Side-chain substitutions in a minibinder against mitochondrial inner membrane protease subunit 2

The starting design was an 85-residue minibinder, modelled with two helices lying against strands and loops of its target, mitochondrial inner membrane protease subunit 2 from flowering plants (Mesangiospermae).

Target sequence: MGTVNFVWNLTKNYFTFGLIGLTVSDRYASIVPVGGISMSPTFNPHDDSSMRALTRDFVVMEKLCLEKYKFSLGDVVVFSSPTNHKEKNIKRITALPGDLVSTPHYDAVVIPEGHCWVEGDNQAWSLDSRSFGPIPLGLVRGRVTHVVWPPHRVGKVERMTPKSLTPF

Starting binder sequence: HEEEELRRRLKKEARAAFRRMLRIYREQRERKRAGEDDDEDGGYPISTDEMVKLQEYYQKFMKSGKEEDFLEFMRYYDELMALVQ

Predicted complex (target, then binder):
Amino acid sequence: MGTVNFVWNLTKNYFTFGLIGLTVSDRYASIVPVGGISMSPTFNPHDDSSMRALTRDFVVMEKLCLEKYKFSLGDVVVFSSPTNHKEKNIKRITALPGDLVSTPHYDAVVIPEGHCWVEGDNQAWSLDSRSFGPIPLGLVRGRVTHVVWPPHRVGKVERMTPKSLTPF
Amino acid sequence: HEEEELRRRLKKEARAAFRRMLRIYREQRERKRAGEDDDEDGGYPISTDEMVKLQEYYQKFMKSGKEEDFLEFMRYYDELMALVQ
């Protein structure tokens, strides 16, 4: 009798913590598929194009960054496209508010407060801030921390920082 | 004929002014990042917001080519430059 009641209480406690964990996980992290080659070789790094479409990377994005919008240079973020808000893009932050960025079409761009500059790791095949300018931080949906699929690619996403904030 | 030459001259002048302020701003940020304190002649530190506002005026004029927009840019530039100097 006491053993059954003891086991039941443990089961309820475990179930309760499990529900809390699911709620916290759902609010603070998401798994997102990576489409395209704009972040190659960081994501979708295949040389064999015949298999590329079938081995898409999946990543974890954490959402805790959205409470204070504090980002570092080199962070990889998921954001709503400024040209089509139903689309999500994944790019790397290469400039933060107050930084200067040189562009082919302008002498320089100073990044306003509440914005960031994003670029794909695959520079030649990336549509990013070089085309649409700085993005508002409000469009950011989370920061990518890990690749979780396919199994041979599971691992941490490294933060890559530029040597200088003024690469002139 | 004269209108196009005036527009070209105004754009050249605006670009030179904007580049001068960018240089000052960049140097201030480099000193701040290096941890240097200016204890002798603390110049007016240009804020990111002020620089972005100047940039918006500059881009507006460079896109439109209107003399009205040039004057608006130069007025704000002169206000900032007077504080810096």
């Amino acid at each position: 009798m006491g053993t059954v009641n003891f086991v039941w209480n443990l089961t309820k406690n475990y179930f309760t913590f499990g529900l809390i964990g699911l709620t916290v996980s759902d609010r603070y992290a998401s798994i997102v598929p990576v489409g395209g080659i704009s972040m190659s070789p960081t994501f979708n790094p295949h040389d064999d194009s015949s298999m590329r479409a079938l081995t898409r990377d999946f990543v974890v994005m954490e959402k805790l960054c959205l409470e204070k919008y504090k980002f570092s240079l080199g962070d990889v973020v998921v954001f709503s496209s400024p040209t089509n808000h139903k689309e999500k893009n994944i790019k790397r932050i290469t400039a933060l508010p107050g930084d200067l960025v040189s562009t082919p079409h302008y002498d320089a761009v100073v990044i306003p407060e509440g914005h960031c500059w994003v670029e794909g790791d695959n520079q030649a095949w990336s549509l990013d801030s070089r085309s649409f300018g700085p993005i508002p931080l409000g469009l950011v949906r989370g920061r990518v921390t890990h690749v979780v699929w396919p199994p041979h690619r599971v691992g941490k996403v490294e933060r890559m920082t530029p040597k200088s904030l003024t690469p002139f | 004929h004269e209108e196009e030459e005036l527009r070209r001259r105004l754009k050249k002048e605006a670009r030179a002014a904007f580049r001068r302020m960018l240089r000052i701003y960049r140097e201030q940020r480099e000193r701040k990042r290096a941890g240097e304190d200016d204890d002798e002649d603390g110049g007016y530190p240009i804020s990111t917001d002020e620089m972005v506002k100047l940039q918006e005026y500059y881009q507006k004029f460079m896109k439109s080519g209107k003399e009205e927009d040039f004057l608006e840019f130069m007025r704000y530039y002169d206000e900032l430059m007077a504080l810096v100097q």

The binder's first helix set L22 and Y25 against a hydrophobic patch formed by target L100 and V110, with arginines on either side reaching target D107 and D99. Its second helix laid T48, M51, V52 and Q55 across target G98, V109, V110 and P112. All structures and binding outcomes here were predicted by computer modelling, and none was measured. Each trial altered the binder and was compared with the current lead, the best design up to that point.

Trial 1. Q55R replaced a second-helix glutamine that rested on target V109 and V110 and hydrogen-bonded to the V110 backbone. Predicted affinity decreased, and the starting design remained the current lead. The variant could not be placed reliably on the target. A longer, charged side chain probably could not reproduce the amide's fit against this strand.

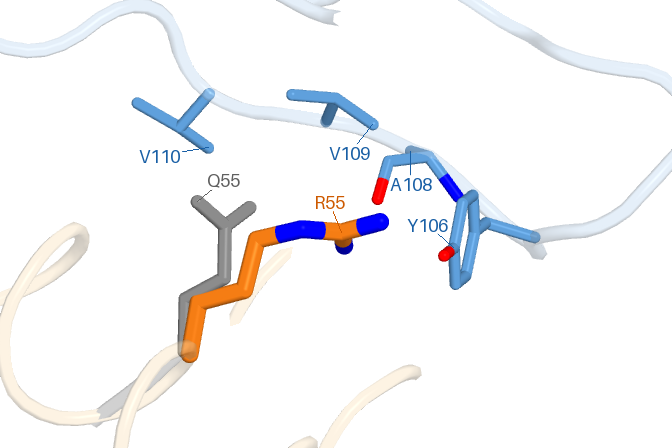
Q55R laid onto the earlier pose near target Y106, A108, V109 and V110, with the old side chain gray, the new one orange and target residues blue. These views use one predicted model apiece and draw its polar contacts as dashes; only those that persist from model to model count as bonds in the text.

Trial 2. V52I added one carbon to a second-helix valine that touched target P112. The result was a decrease in predicted affinity, and valine was retained. No dependable arrangement of the complex emerged, although limited room beside the proline ring would explain the loss.

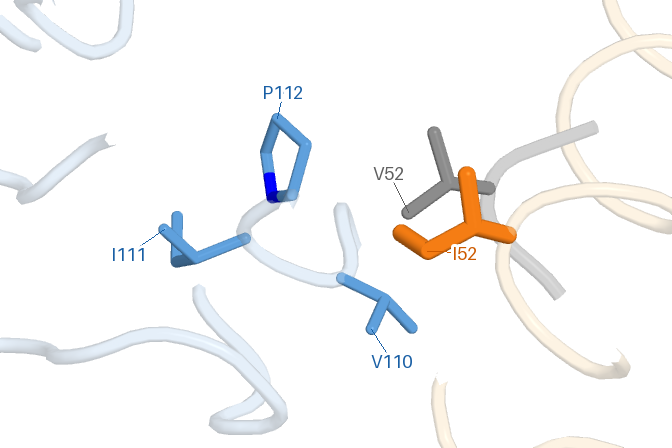
V52I beside target V110, I111 and P112.

Trial 3. E30V exchanged a first-helix glutamate, which had no persistent contact with the target, for a small hydrophobic residue. Predicted affinity was essentially unchanged, and the substitution was not adopted. The variant's placement was uncertain, but the outcome was consistent with a position outside the interface.

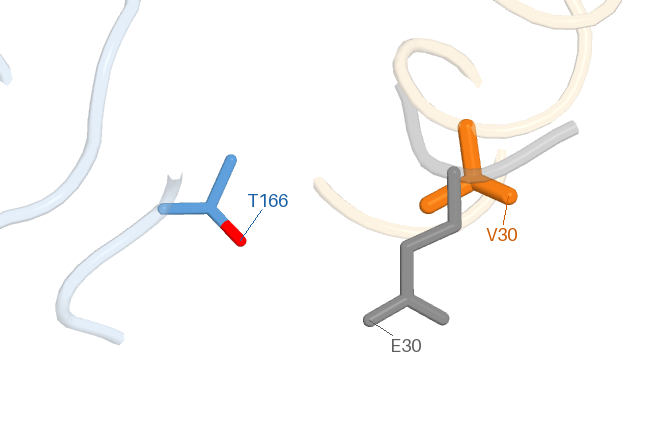
E30V shown with target T166.

Trial 4. L22F put an aromatic ring in place of the first-helix leucine that lay against target L100. Leucine was kept because predicted affinity decreased. The model did not settle on a binding geometry; the larger, rigid ring may have fitted this hydrophobic patch less well.

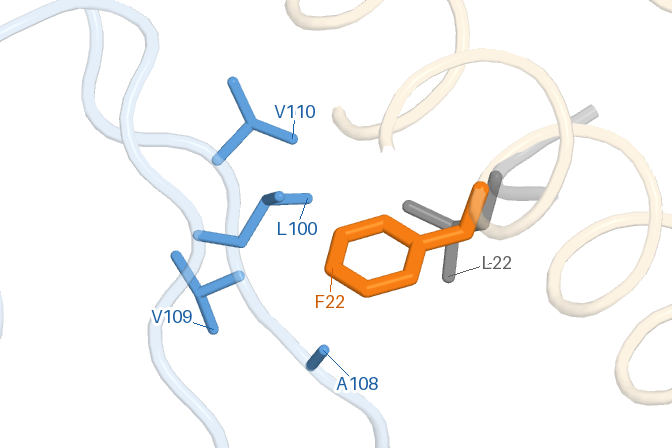
L22F near target L100, A108, V109 and V110.

Trial 5. Y25H altered the first-helix tyrosine that covered target L100 and V110 and hydrogen-bonded to the backbone of target G98. Predicted affinity decreased, so the variant was set aside. Its contacts could not be assigned with confidence. Shorter and more polar, histidine was probably unable both to cover the patch and to reach the backbone.

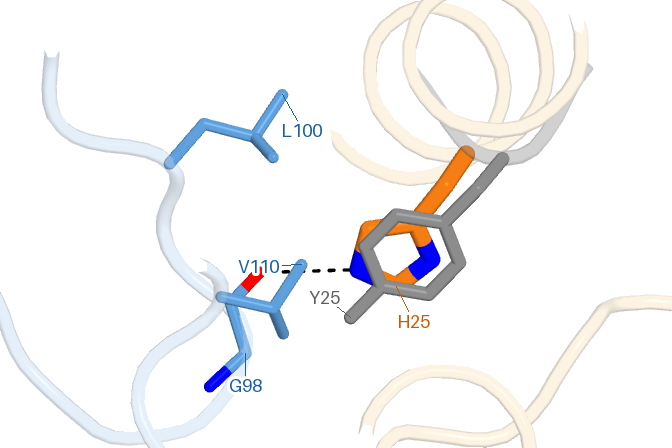
Y25H with target G98, L100 and V110.

Trial 6. Y25W placed a larger ring system where the same tyrosine met target G98, L100 and V110. This also decreased predicted affinity, and tyrosine stayed. No reliable pose was obtained, but extra aromatic surface apparently did not compensate for losing tyrosine's shape and hydroxyl group.

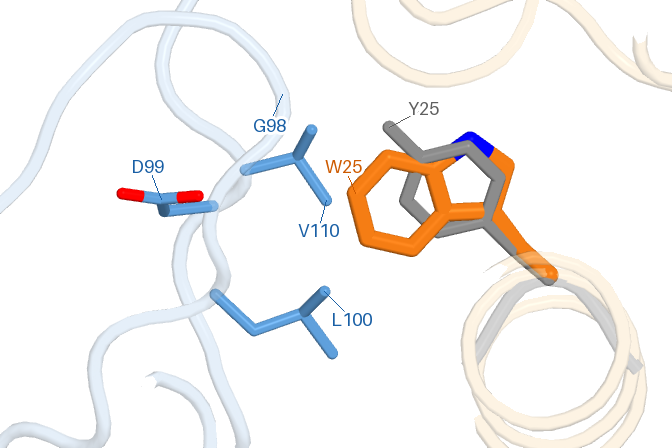
Y25W superimposed on the earlier pose, with target G98, D99, L100 and V110.

Trial 7. R15F replaced a first-helix arginine that formed a salt bridge with target D107. A decrease in predicted affinity followed, leaving the starting design as the current lead. The variant's position on the target was unresolved. Phenylalanine cannot pair with a carboxylate, which plausibly accounted for the loss.

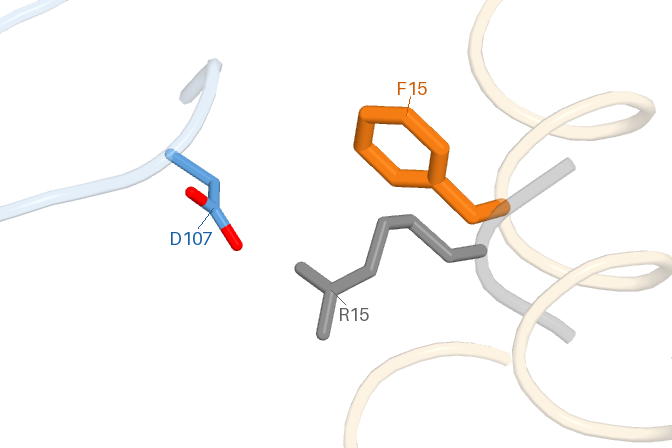
R15F and target D107.

Trial 8. K63D reversed the charge of a second-helix residue that had no steady partner on the target. Predicted affinity increased, and this variant became the current lead. The aspartate hydrogen-bonded to target H105 and Y106 and lay against Y106, while binder Y58 and Q59 also gained contact with that tyrosine. A short hydrogen-bond acceptor seemed to suit this loop, perhaps settling the neighbouring helical turn against it.

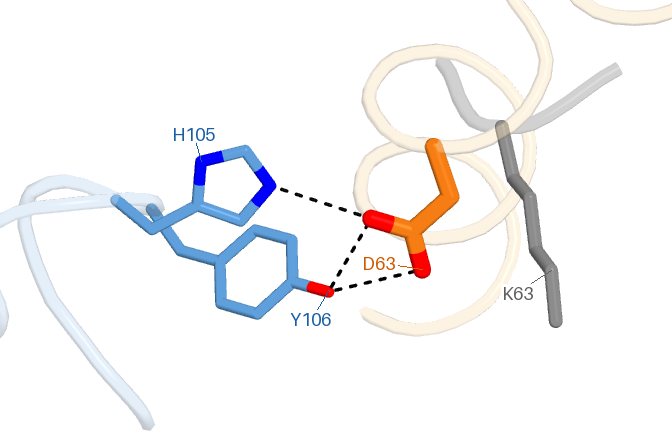
K63D beside target H105 and Y106.

Trial 9. Y25F removed only the hydroxyl from the tyrosine, which still bonded to the backbone of target G98 and covered target L100 and V110. Predicted affinity decreased sharply, and the K63D design was retained. The complex could no longer be modelled with confidence. Because the ring was preserved, the result pointed to the backbone hydrogen bond as important, in agreement with the histidine and tryptophan variants.

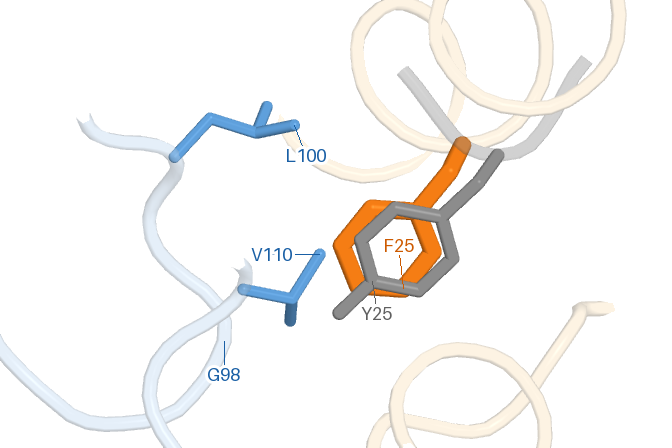
Y25F near target G98, L100 and V110.

Trial 10. R15L, Y25W, R29E and Y58F were made together. In the current lead, binder R15 formed a salt bridge with target D107, and binder Y25 engaged target G98, L100 and V110. Binder R29 bonded to the target G98 backbone and paired with target D99, while binder Y58 touched target Y106 and hydrogen-bonded to D107. The decrease in predicted affinity was large, and all four were discarded. There was no trustworthy pose, and no single substitution could be blamed. Several polar interactions were probably lost at once, and the new glutamate may have repelled target D99.

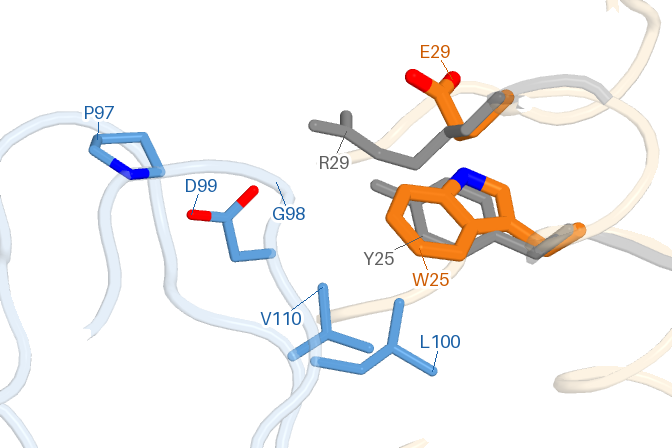
Y25W and R29E laid onto the earlier pose, with target P97, G98, D99, L100 and V110.

Trial 11. L22W, Y25R, E30D and D63Y were combined. Binder L22 had touched target L100 and A108, binder Y25 had held target G98, L100 and V110, and binder D63 had bonded to target H105 and Y106; binder E30 had no lasting contact. Predicted affinity decreased greatly, and none was carried forward. The new contacts were indeterminate. Crowding at position 22, a charge on the hydrophobic patch and removal of the aspartate were all plausible causes, but could not be separated.

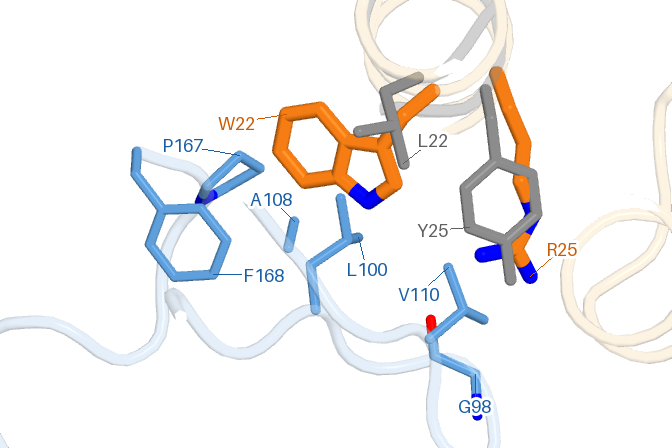
L22W and Y25R superimposed on the earlier pose, near target G98, L100, A108, V110 and F168.

Trial 12. F18W enlarged a first-helix phenylalanine that only grazed target Y106 and A108. Predicted affinity increased substantially, and F18W joined K63D in the current lead. The tryptophan hydrogen-bonded to the backbone of target Y106, and binder R19 and R26 gained packing against target D107 and L100, respectively. Meanwhile, binder R15 lost its salt bridge to target D107, and binder L22 lost contact with target L100. The indole NH, a donor that phenylalanine lacks, probably supplied an anchor that outweighed these losses.

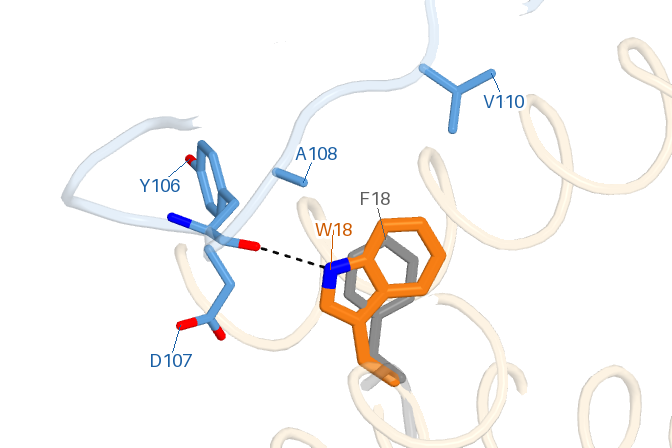
F18W with target Y106, D107, A108 and V110.

Trial 13. Q59M replaced a second-helix glutamine that leaned on target Y106. Predicted affinity held about steady, so the current lead stood. Methionine touched the same tyrosine, while binder M62 lost its contact there, suggesting that any benefit from a more hydrophobic side chain was offset.

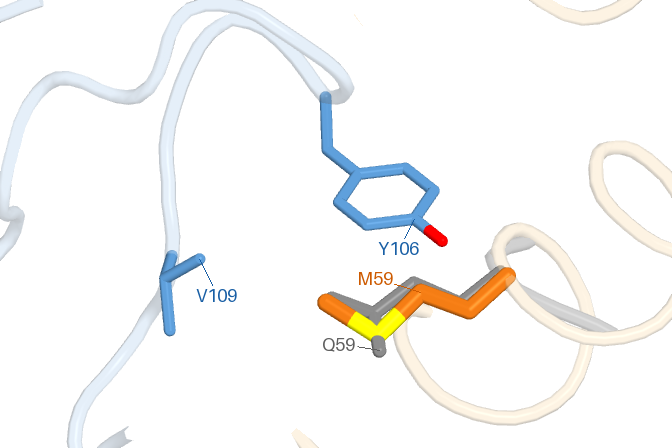
Q59M beside target Y106 and V109.

Trial 14. R33I changed a first-helix arginine that made no consistent contact with the target. There was no appreciable change in predicted affinity, and arginine was kept. Isoleucine found no steady partner either, which probably explained the neutral result.

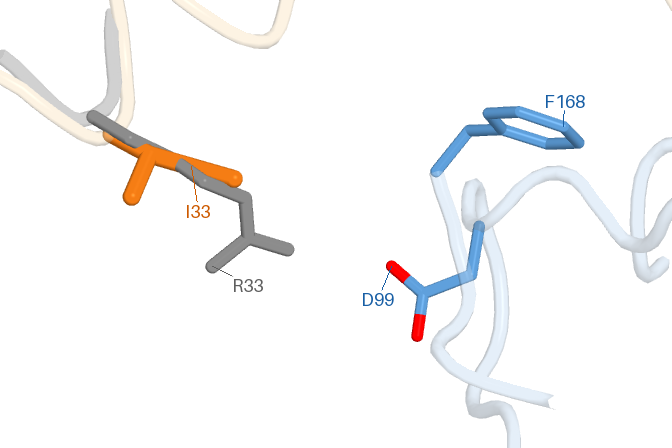
R33I shown with target D99 and F168.

Trial 15. E2H, R26A, T48I and Q59M were introduced together. Binder E2 had no regular target contact, whereas binder R26, T48 and Q59 touched target L100, G98 and Y106, respectively. Predicted affinity increased, and all four entered the current lead. Binder I48 spread across target P97, G98, P112 and E113, and binder M59 reached target V109 as well as Y106. Binder H2 remained without a steady partner, and A26 only brushed target L100. Broader packing by isoleucine was a plausible explanation, particularly as Q59M alone had been neutral, but no variant isolated its effect.

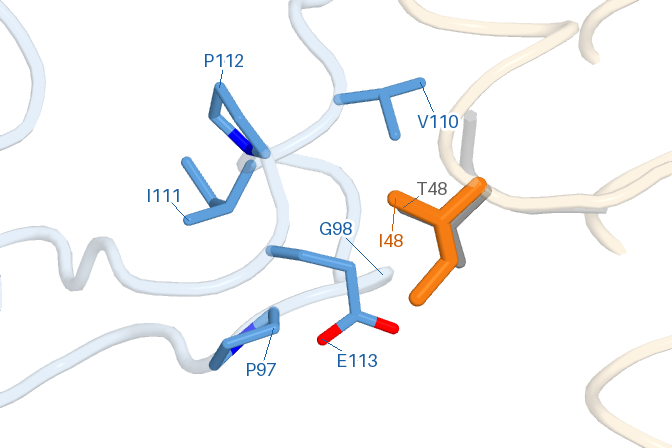
T48I among target P97, G98, V110, I111, P112 and E113.

The design from trial 15 was the best overall. It carried E2H, F18W, R26A, T48I, Q59M and K63D, with a confidently modelled interface and a predicted affinity far above that of the starting design.

Final binder sequence: HHEEELRRRLKKEARAAWRRMLRIYAEQRERKRAGEDDDEDGGYPISIDEMVKLQEYYMKFMDSGKEEDFLEFMRYYDELMALVQ

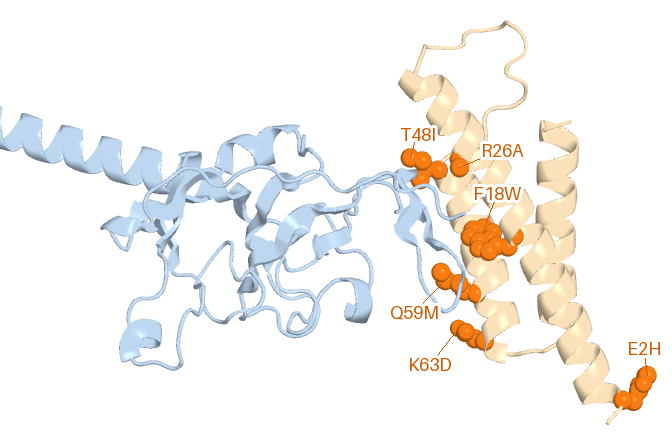
The whole final complex, with the target pale blue, the binder pale orange and side chains that differ from the start as orange spheres.

Taken together, the predictions favored hydrophobic cover over target L100, V109, V110 and P112, held in place by hydrogen bonds to the target backbone. Those bonds came from binder W18 to target Y106, binder Y25 and R29 to target G98, and binder Q55 to target V110. In the final model, binder R19 paired with target D107, and binder R29 and R33 with target D99, although R33 had earlier been replaceable. Around target Y106, the favored arrangement was an aspartate at binder position 63, supported by packing from Y58, M59 and M62. Binder L22, I48, M51 and V52 supplied further nonpolar contact.

The predictions disfavored every tested replacement of binder Y25, even phenylalanine, along with added bulk at positions 22 and 52 and arginine at position 55. They also argued, less directly, against removing arginines while they were paired with the target's aspartates. Added size appeared most useful where it brought a specific interaction, as tryptophan did at binder position 18.